# A nanobody against a Sphingomonadales acyl carrier protein

The starting design was a 119-residue nanobody with no reliably modeled position on its target, an acyl carrier protein from Sphingomonadales. All structures and effects on binding described here were computed, and none was tested by experiment.

Target sequence: MTRDIESVVVEAIRKVAKLVDRDTALTRDTALIEEQLLDSIELLQLVMELEKAYGIEIPLEELAPENFADIGALARLVCRHLGGRAPER

Starting nanobody: QVQLVESGGGLVQAGGSLRLSCAASGSIASYNLEGWYRQAPGKQRELVAAISRGGGTVYADSVKGRFTISRDNAKNTVYLQMNSLKPGDTAVYYCNLLNLNLFSLDNYWGQGTQVTVSS

Here is the predicted structure of the unmutated complex.
């Protein structure tokens, strides 16, 4: 269900980000990099949490600024890898 | 332009230790993460550990408590100390640089160093 991806992204952010508490407003338009909600280790931890939550791999090539611009962009990145299935060789 | 050189791999008995090194040549001032990945034949590549320029670290669950990532800023080198090695740690280990804070993400990989853990 695509609506749940944004919720899982929000939950993952709250799990990894030390500057985000339960009162911090997080919406699909919340900027991840420009608002400095996450440092670079926390961004990597966020990706790892999402990979674990969905059983997917997010290639390092996908770690591009447009995919981390906001929560919605990150949710769309996750969705692309769910619909395309993980590459199997 | 950056070049990464991994070293320190080899054959070791289970329970043993190895230390991997990743020496960077060129300017790395614009990169804020260095990490180690590994890939065994027929398996998916996985993150092992990463360290930021500020010293923050992250570890895969499978290596927590056994592996330690560290940086020597004077030598521009990142280390992975691998203790209590298991046969399941057998893989090619790759060093990688990332910059998650810029609009340009470049994947700089070394050629890898083989770690083989015998039972």
């Amino acid at each position: 269900m695509t609506r749940d991806i944004e919720s899982v992204v929000v939950e993952a952010i709250r799990k990894v980000a030390k500057l985000v508490d339960r009162d911090t407003a997080l919406t699909r338009d919340t900027a991840l990099i420009e608002e400095q909600l996450l440092d670079s280790i926390e961004l990597l931890q966020l990706v790892m949490e999402l990979e674990k939550a969905y059983g997917i791999e997010i290639p390092l090539e996908e770690l591009a600024p447009e995919n981390f611009a906001d929560i919605g962009a990150l949710a769309r990145l996750v969705c692309r890898h769910l619909g395309g299935r993980a590459p199997e060789r | 332009q950056v070049q990464l050189v991994e070293s320190g791999g080899g054959l070791v008995q289970a329970g043993g230790s190895l230390r991997l090194s990743c020496a960077a040549s060129g300017s790395i001032a614009s990169y804020n993460l260095e990490g180690w990945y590994r890939q065994a034949p027929g398996k998916q590549r996985e993150l092992v550990a990463a360290i930021s320029r500020g010293g923050g670290t992250v570890y895969a669950d499978s290596v927590k408590g056994r592996f330690t990532i560290s940086r020597d800023n004077a030598k521009n080198t990142v280390y992975l100390q691998m203790n209590s090695l298991k046969p399941g740690d057998t893989a090619v280990y790759y060093c990688n640089l990332l910059n998650l804070n810029l609009f340009s993400l470049d994947n700089y990989w070394g050629q890898g160093t083989q770690v083989t853990v015998s039972s």

Numbering runs sequentially along each chain, without an antibody scheme. All mutations were in the binder, and each design was made from and compared with the current lead, the best design up to that point.

## CDR3 and CDR1

The CDR3 mutations F103V and L105V left predicted affinity about the same. Both shortened hydrophobic side chains, but the binder still found no clear position, and the starting design remained the current lead.

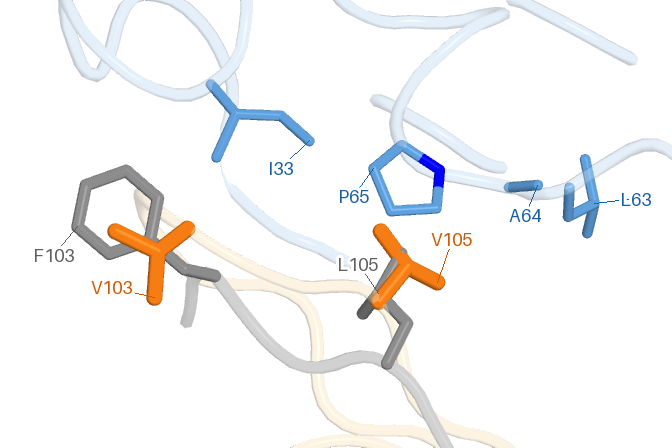
F103V and L105V near target I33, L63 and P65, with the old binder laid onto the new pose, old side chains gray, new ones orange and target residues blue. Dashes in these pictures mark polar contacts in a single prediction; the text counts only contacts that most of the models share.

L33F, in CDR1, was predicted to diminish binding and was dropped. Neither the leucine nor the bulkier phenylalanine version docked reliably, so contacts could not explain the loss.

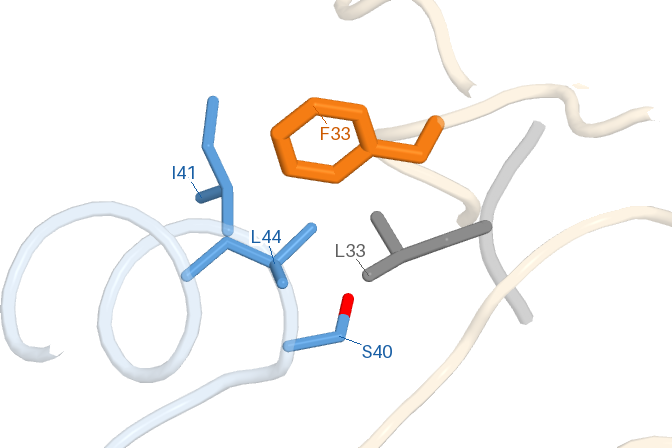
L33F beside target S40, I41 and L44.

With L98V and F103W in CDR3, predicted affinity was essentially unchanged. A shorter branched residue and a larger ring left the binding mode as uncertain as before, and neither was kept.

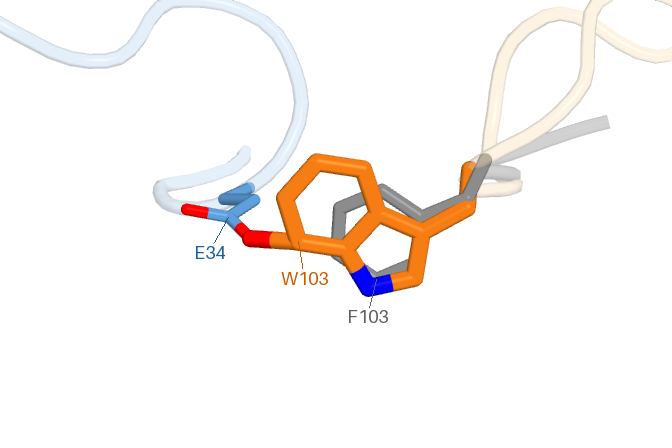
F103W near target E34, with the old binder laid onto the new pose.

## The loops around target D39 to Q45

Predicted affinity rose with G56D and V58T in CDR2 and N101L in CDR3, and this design became the current lead. A defined pose emerged, with binder T58 against target I41 and Q45, and binder L101 against target I33, D39 and S40. Threonine plausibly suited its partly polar surroundings, while leucine could cover nonpolar surface. Binder D56 lay near target D39, a normally unfavorable pairing of negative charges. No single mutation could be credited.

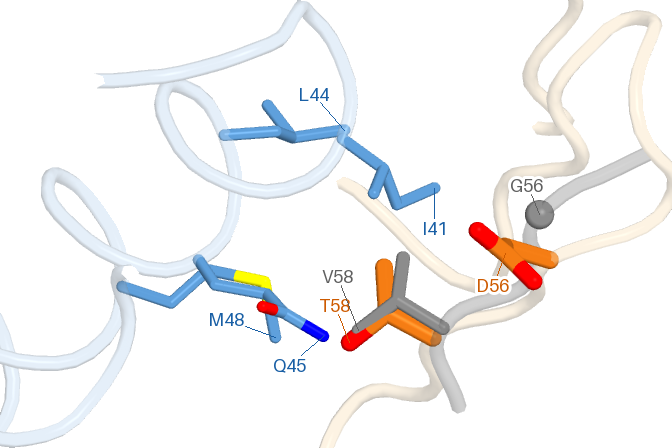
V58T and G56D with target I41, L44, Q45 and M48.

A50R and T57G, both in CDR2, were expected to reduce affinity and were set aside. Binder A50 had grazed target I41 and L44, and T57 had grazed target I41 and Q45; now the pose became uncertain. A long, charged arginine may have fitted poorly there, or glycine may have loosened the loop.

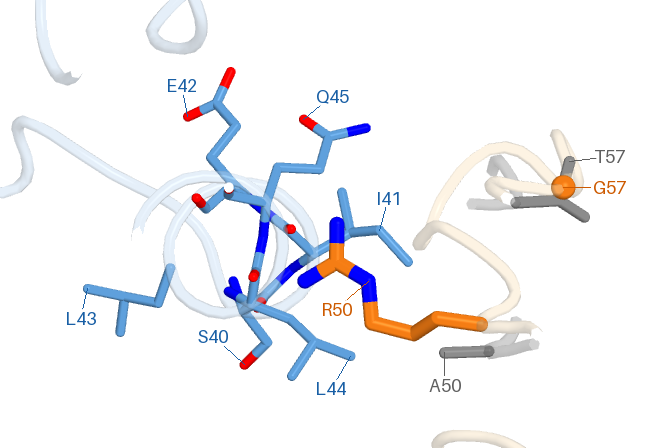
A50R and T57G laid onto the earlier pose, near target I41, L44 and Q45.

When L33Y in CDR1 was paired with L101Q in CDR3, predicted affinity fell. Binder L33 had rested on target S40, I41 and L44, and L101 on the patch around target I33. With these more polar replacements the binder no longer docked convincingly, suggesting a need for aliphatic packing at one or both sites. Both leucines stayed.

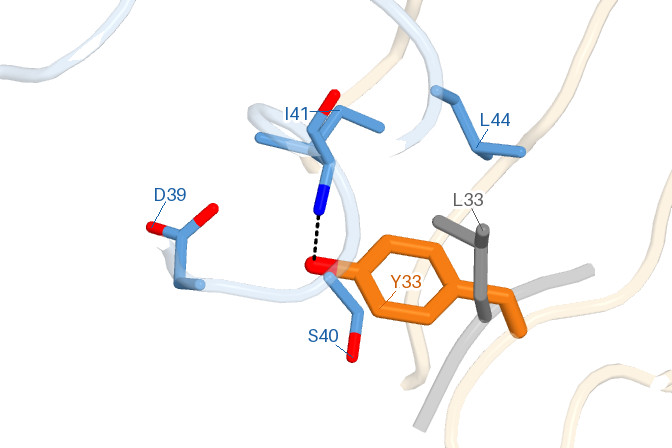
L33Y beside target D39, S40, I41 and L44.

## CDR3 along target L60 to P65

L105F and N107Y were predicted to boost binding and were carried forward. Binder L105 had lacked a steady partner, whereas F105 lay on target L63 and A64. Binder Y107 settled against target L60, which asparagine had only brushed, and T58 gained contact with target M48. Either ring may have helped by covering hydrophobic surface.

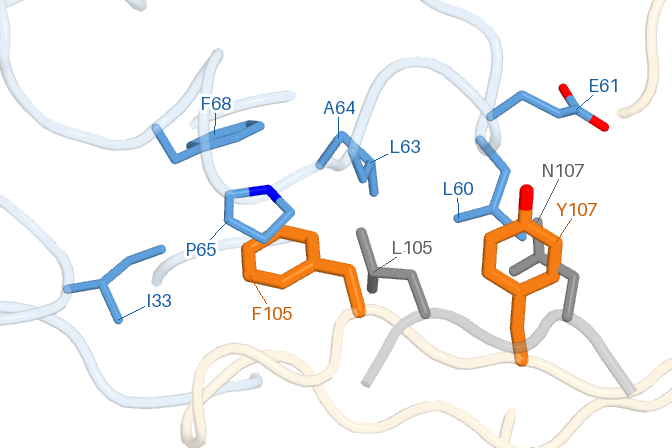
L105F and N107Y with target L60, E61, L63 and A64.

The reversions D56G and F105L decreased predicted affinity and were not kept. The design lost its defined pose, even though glycine removed the charge near target D39. Greater CDR2 flexibility or the loss of the ring from target L63 and A64 could have been responsible.

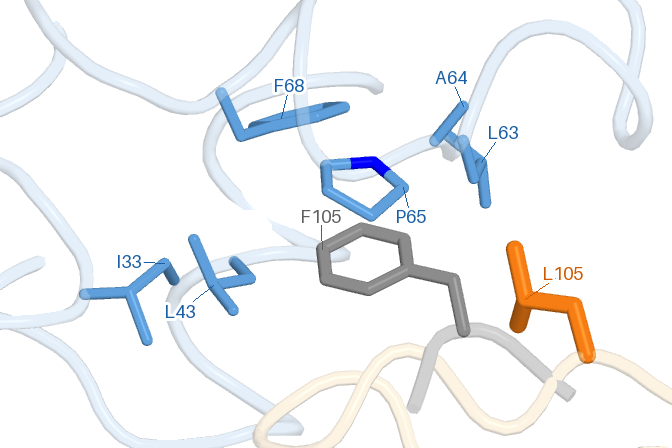
F105L near target L63, A64, P65 and F68.

L98N and F105I made no appreciable difference to predicted affinity, so the current lead stood. Binder N98 gave up leucine's contact with target L60, while framework R45 moved against that residue. Binder I105 met target P65 in place of L63 and A64. The new contacts may have offset those lost.

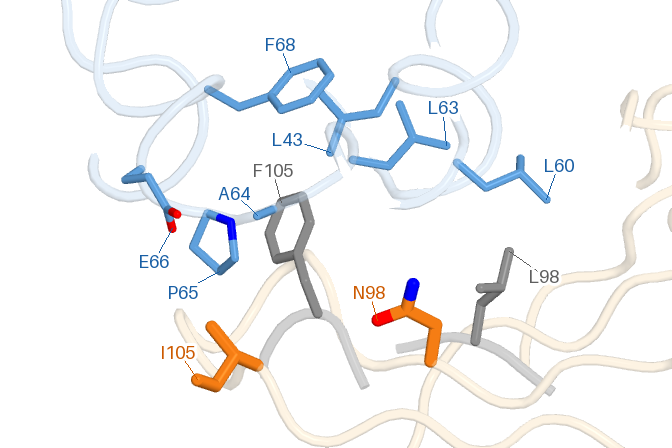
F105I and L98N with target L60, L63, A64 and P65.

F103A alone increased predicted affinity greatly and entered the current lead. Binder F103 had pressed against target I33 and P65, yet alanine made no steady contact, so the contacts did not explain the gain. One possibility was that the ring had kept the rest of CDR3 from seating well. Valine and tryptophan, both larger than alanine, had brought no gain earlier, though in paired mutations on a binder without a settled pose.

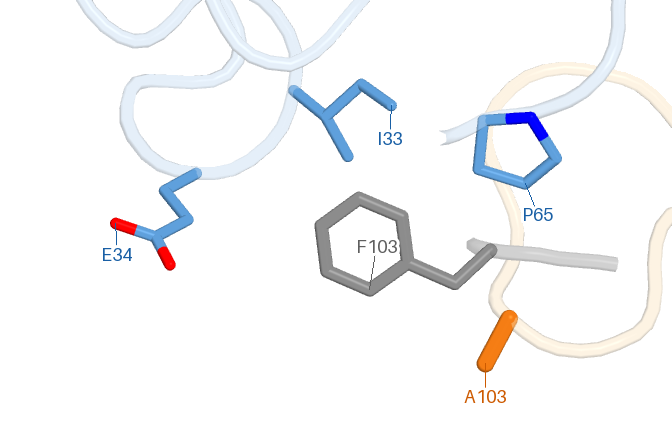
F103A beside target I33, E34 and P65.

With L102F and Y107R, predicted affinity fell sharply, and both were discarded. Binder position 102 merely traded a glancing contact with target P65 for one with I33. Binder R107 hydrogen-bonded to the backbone of target L60 and L63, replacing tyrosine's packing against L60 and E61. Although F105 gained target F68, binder L47, L98 and L100 lost target L44, L60 and L43, respectively. The hydrogen bonds apparently could not repay the lost hydrophobic contact.

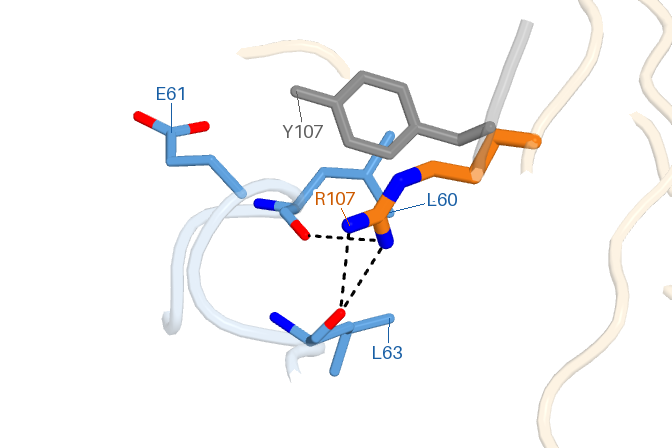
Y107R with target L60, E61 and L63.

L100V together with F105L was expected to enhance affinity, giving a new current lead. Binder L100 had contacted target L43, L44 and L63; the shorter valine kept L63 and met S40. Binder L105 retained target L63 and A64 and exchanged P65 for E61. Smaller side chains may have fitted this version of the loop better. F105L had earlier accompanied a loss, so its effect could not be judged apart from the other mutations.

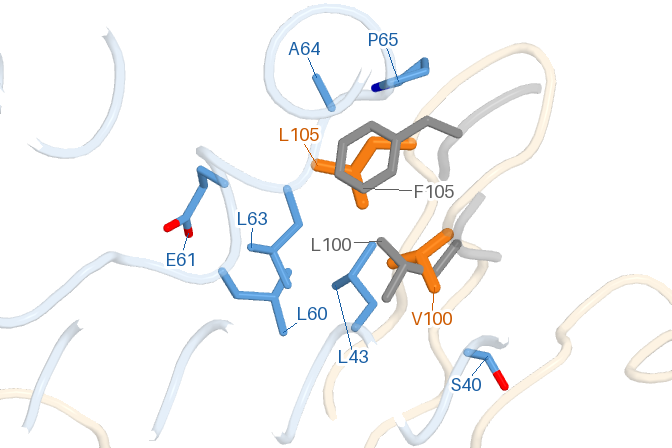
F105L and L100V with target S40, L43, E61, L63 and A64.

## CDR1 and CDR2 beside target S40 and I41

N32Y, in CDR1, was predicted to diminish binding greatly and was rejected. Asparagine had lightly touched target S40, while tyrosine found no steady partner. Binder S52 lost target I41, T58 lost target L44, and Q44 shifted from target E57 to P59, although L98 gained target L44. Such scattered changes suggested that the ring had displaced the binder.

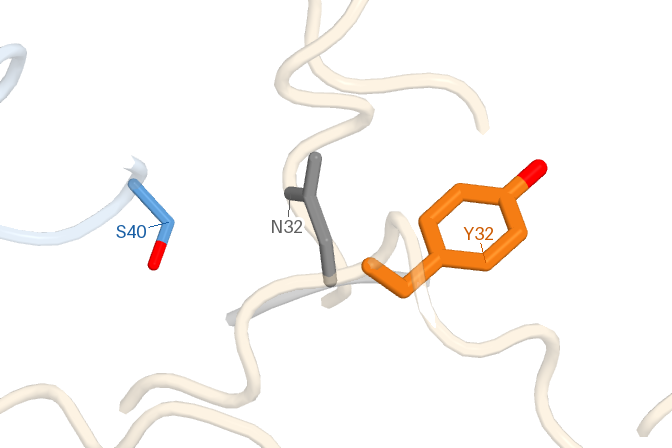
N32Y beside target S40.

The combination of D56N, T57N and Y107R brought a large decrease in predicted affinity and was not retained. Binder N56 escaped the repulsion from target D39 and leaned on I41, while N57 kept threonine's faint contacts. However, R107 no longer held target L60 and E61, and binder K64 approached the like-charged target K52. Binder Q44, S52 and L98 also lost packing. Y107R had now featured in two large losses, which implicated it without isolating it.

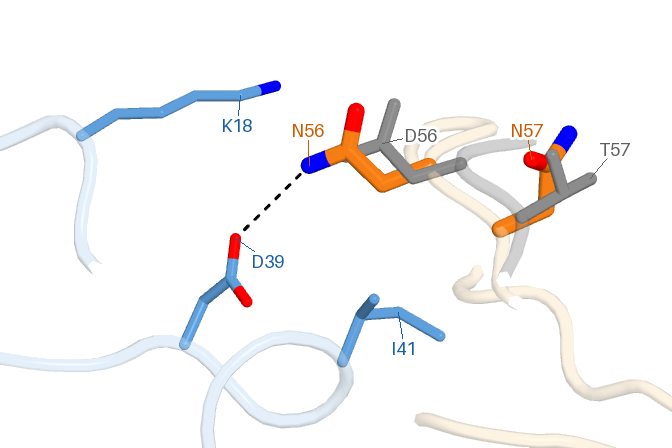
D56N and T57N with target K18, D39 and I41.

Predicted affinity fell steeply with N32S and A50Y, leaving the current lead in place. Both positions had made only faint contact; now binder S32 hydrogen-bonded to target S40 and Y50 rested on target L44. Yet binder L98 lost target L60, V100 lost target S40 and L63, and framework E46 neared the like-charged target E57. Added bulk at position 50 may have levered CDR3 away, in keeping with the earlier loss involving arginine there.

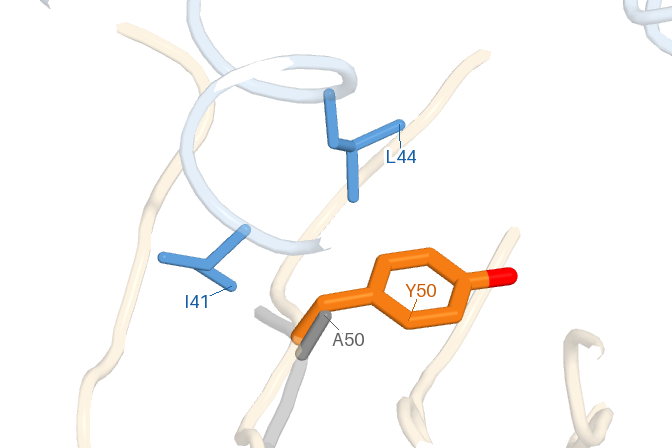
A50Y beside target I41 and L44.

## The hydrophobic face around target I33, L44 and L63

L101A and Y107L were expected to reduce affinity substantially and were dropped. Binder L101 had nestled among target I33, L38, D39 and L43, where alanine made no lasting contact. Binder L107 preserved tyrosine's contacts with target L60 and E61, while T58 lost target L44 and M48. Shortening L101 seemed the likelier cause, though it was not tested alone.

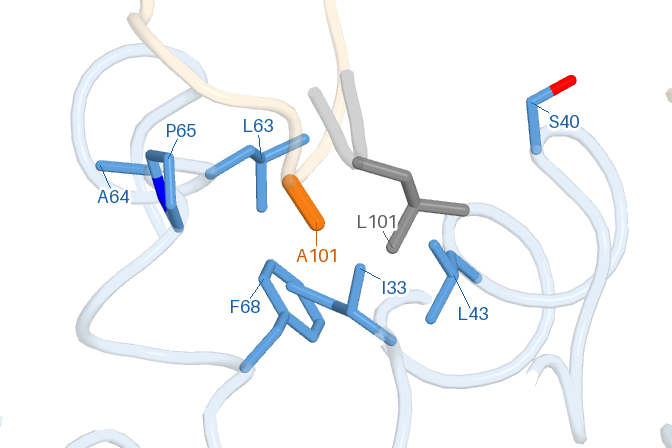
L101A with target I33, S40 and L43.

For A103F with L105V, predicted affinity decreased markedly, and neither was adopted. Where alanine had just grazed target P65, the ring reached I33, L63, A64, P65 and F68. Meanwhile binder V105 kept only target L63, losing E61 and A64, V100 lost target L63, and T58 lost target L44. As F103A had suggested, a well-packed ring here may have come at its neighbors' expense.

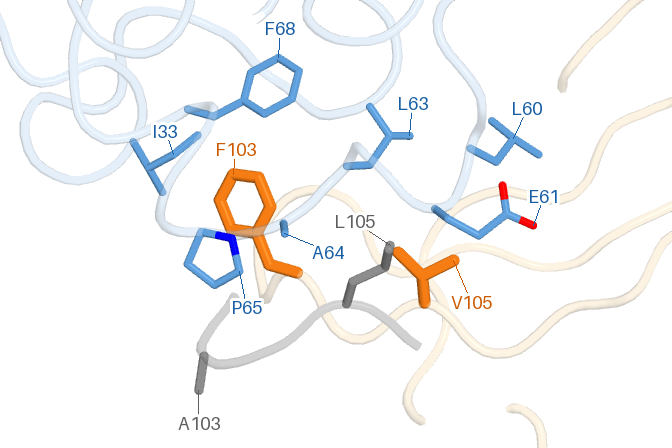
L105V and A103F with target I33, L63, A64, P65 and F68.

L33N and L102N were predicted to diminish binding severely and were not kept. Binder N33 stayed against target S40 and I41 and hydrogen-bonded to S40, but lacked leucine's contact with L44. Binder N102 lost a light touch on target P65, and Q44 and T58 lost target E57 and L44, respectively. A polar amide was probably a poor substitute for leucine on this nonpolar patch.

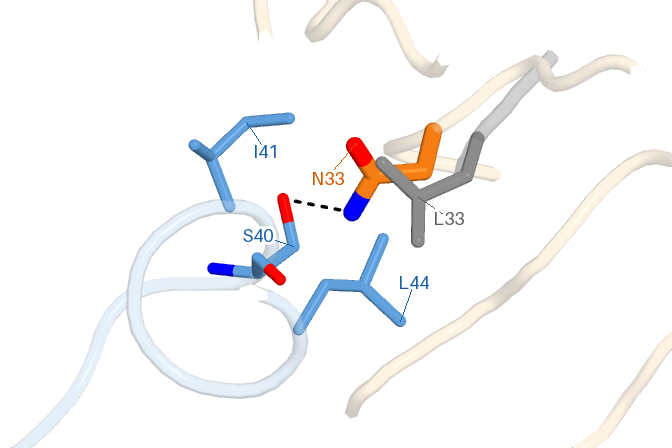
L33N beside target S40, I41 and L44.

## The whole interface

The best design was the one that introduced L100V and F105L. It differed from the start by G56D, V58T, L100V, N101L, F103A and N107Y, with position 105 back at leucine. Its predicted affinity was far higher, and its interface was modeled with confidence.

Final nanobody: QVQLVESGGGLVQAGGSLRLSCAASGSIASYNLEGWYRQAPGKQRELVAAISRGGDTTYADSVKGRFTISRDNAKNTVYLQMNSLKPGDTAVYYCNLLNVLLASLDYYWGQGTQVTVSS

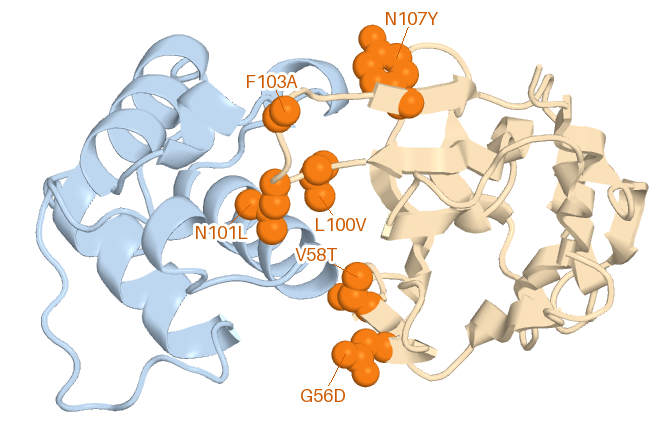
The final complex, with the target pale blue, the binder pale orange and side chains that differ from the start as orange spheres.

The predictions favored medium-sized aliphatic side chains on the target's largely helical face: binder L33 on target I41 and L44, L101 on target I33, L38 and L43, and V100 and L105 on target L63. Target L60 was surrounded by binder L98 and the aromatic Y37, Y107 and W109, while framework L47 covered target L44 and M48. Binder T58 combined packing with a hydrogen bond to target Q45, and framework D61 formed a salt bridge with target K52. Binder D56 was tolerated despite the nearby negative charge.

The clearest single preference was for alanine over phenylalanine at binder position 103. The predictions disfavored bulky residues at 32 and 50, aromatic or polar ones at 33, short or polar ones at 101 and arginine at 107, although most of this evidence came from combined mutations. Overall, they favored keeping the hydrophobic face seated over adding a local contact or hydrogen bond that disturbed it.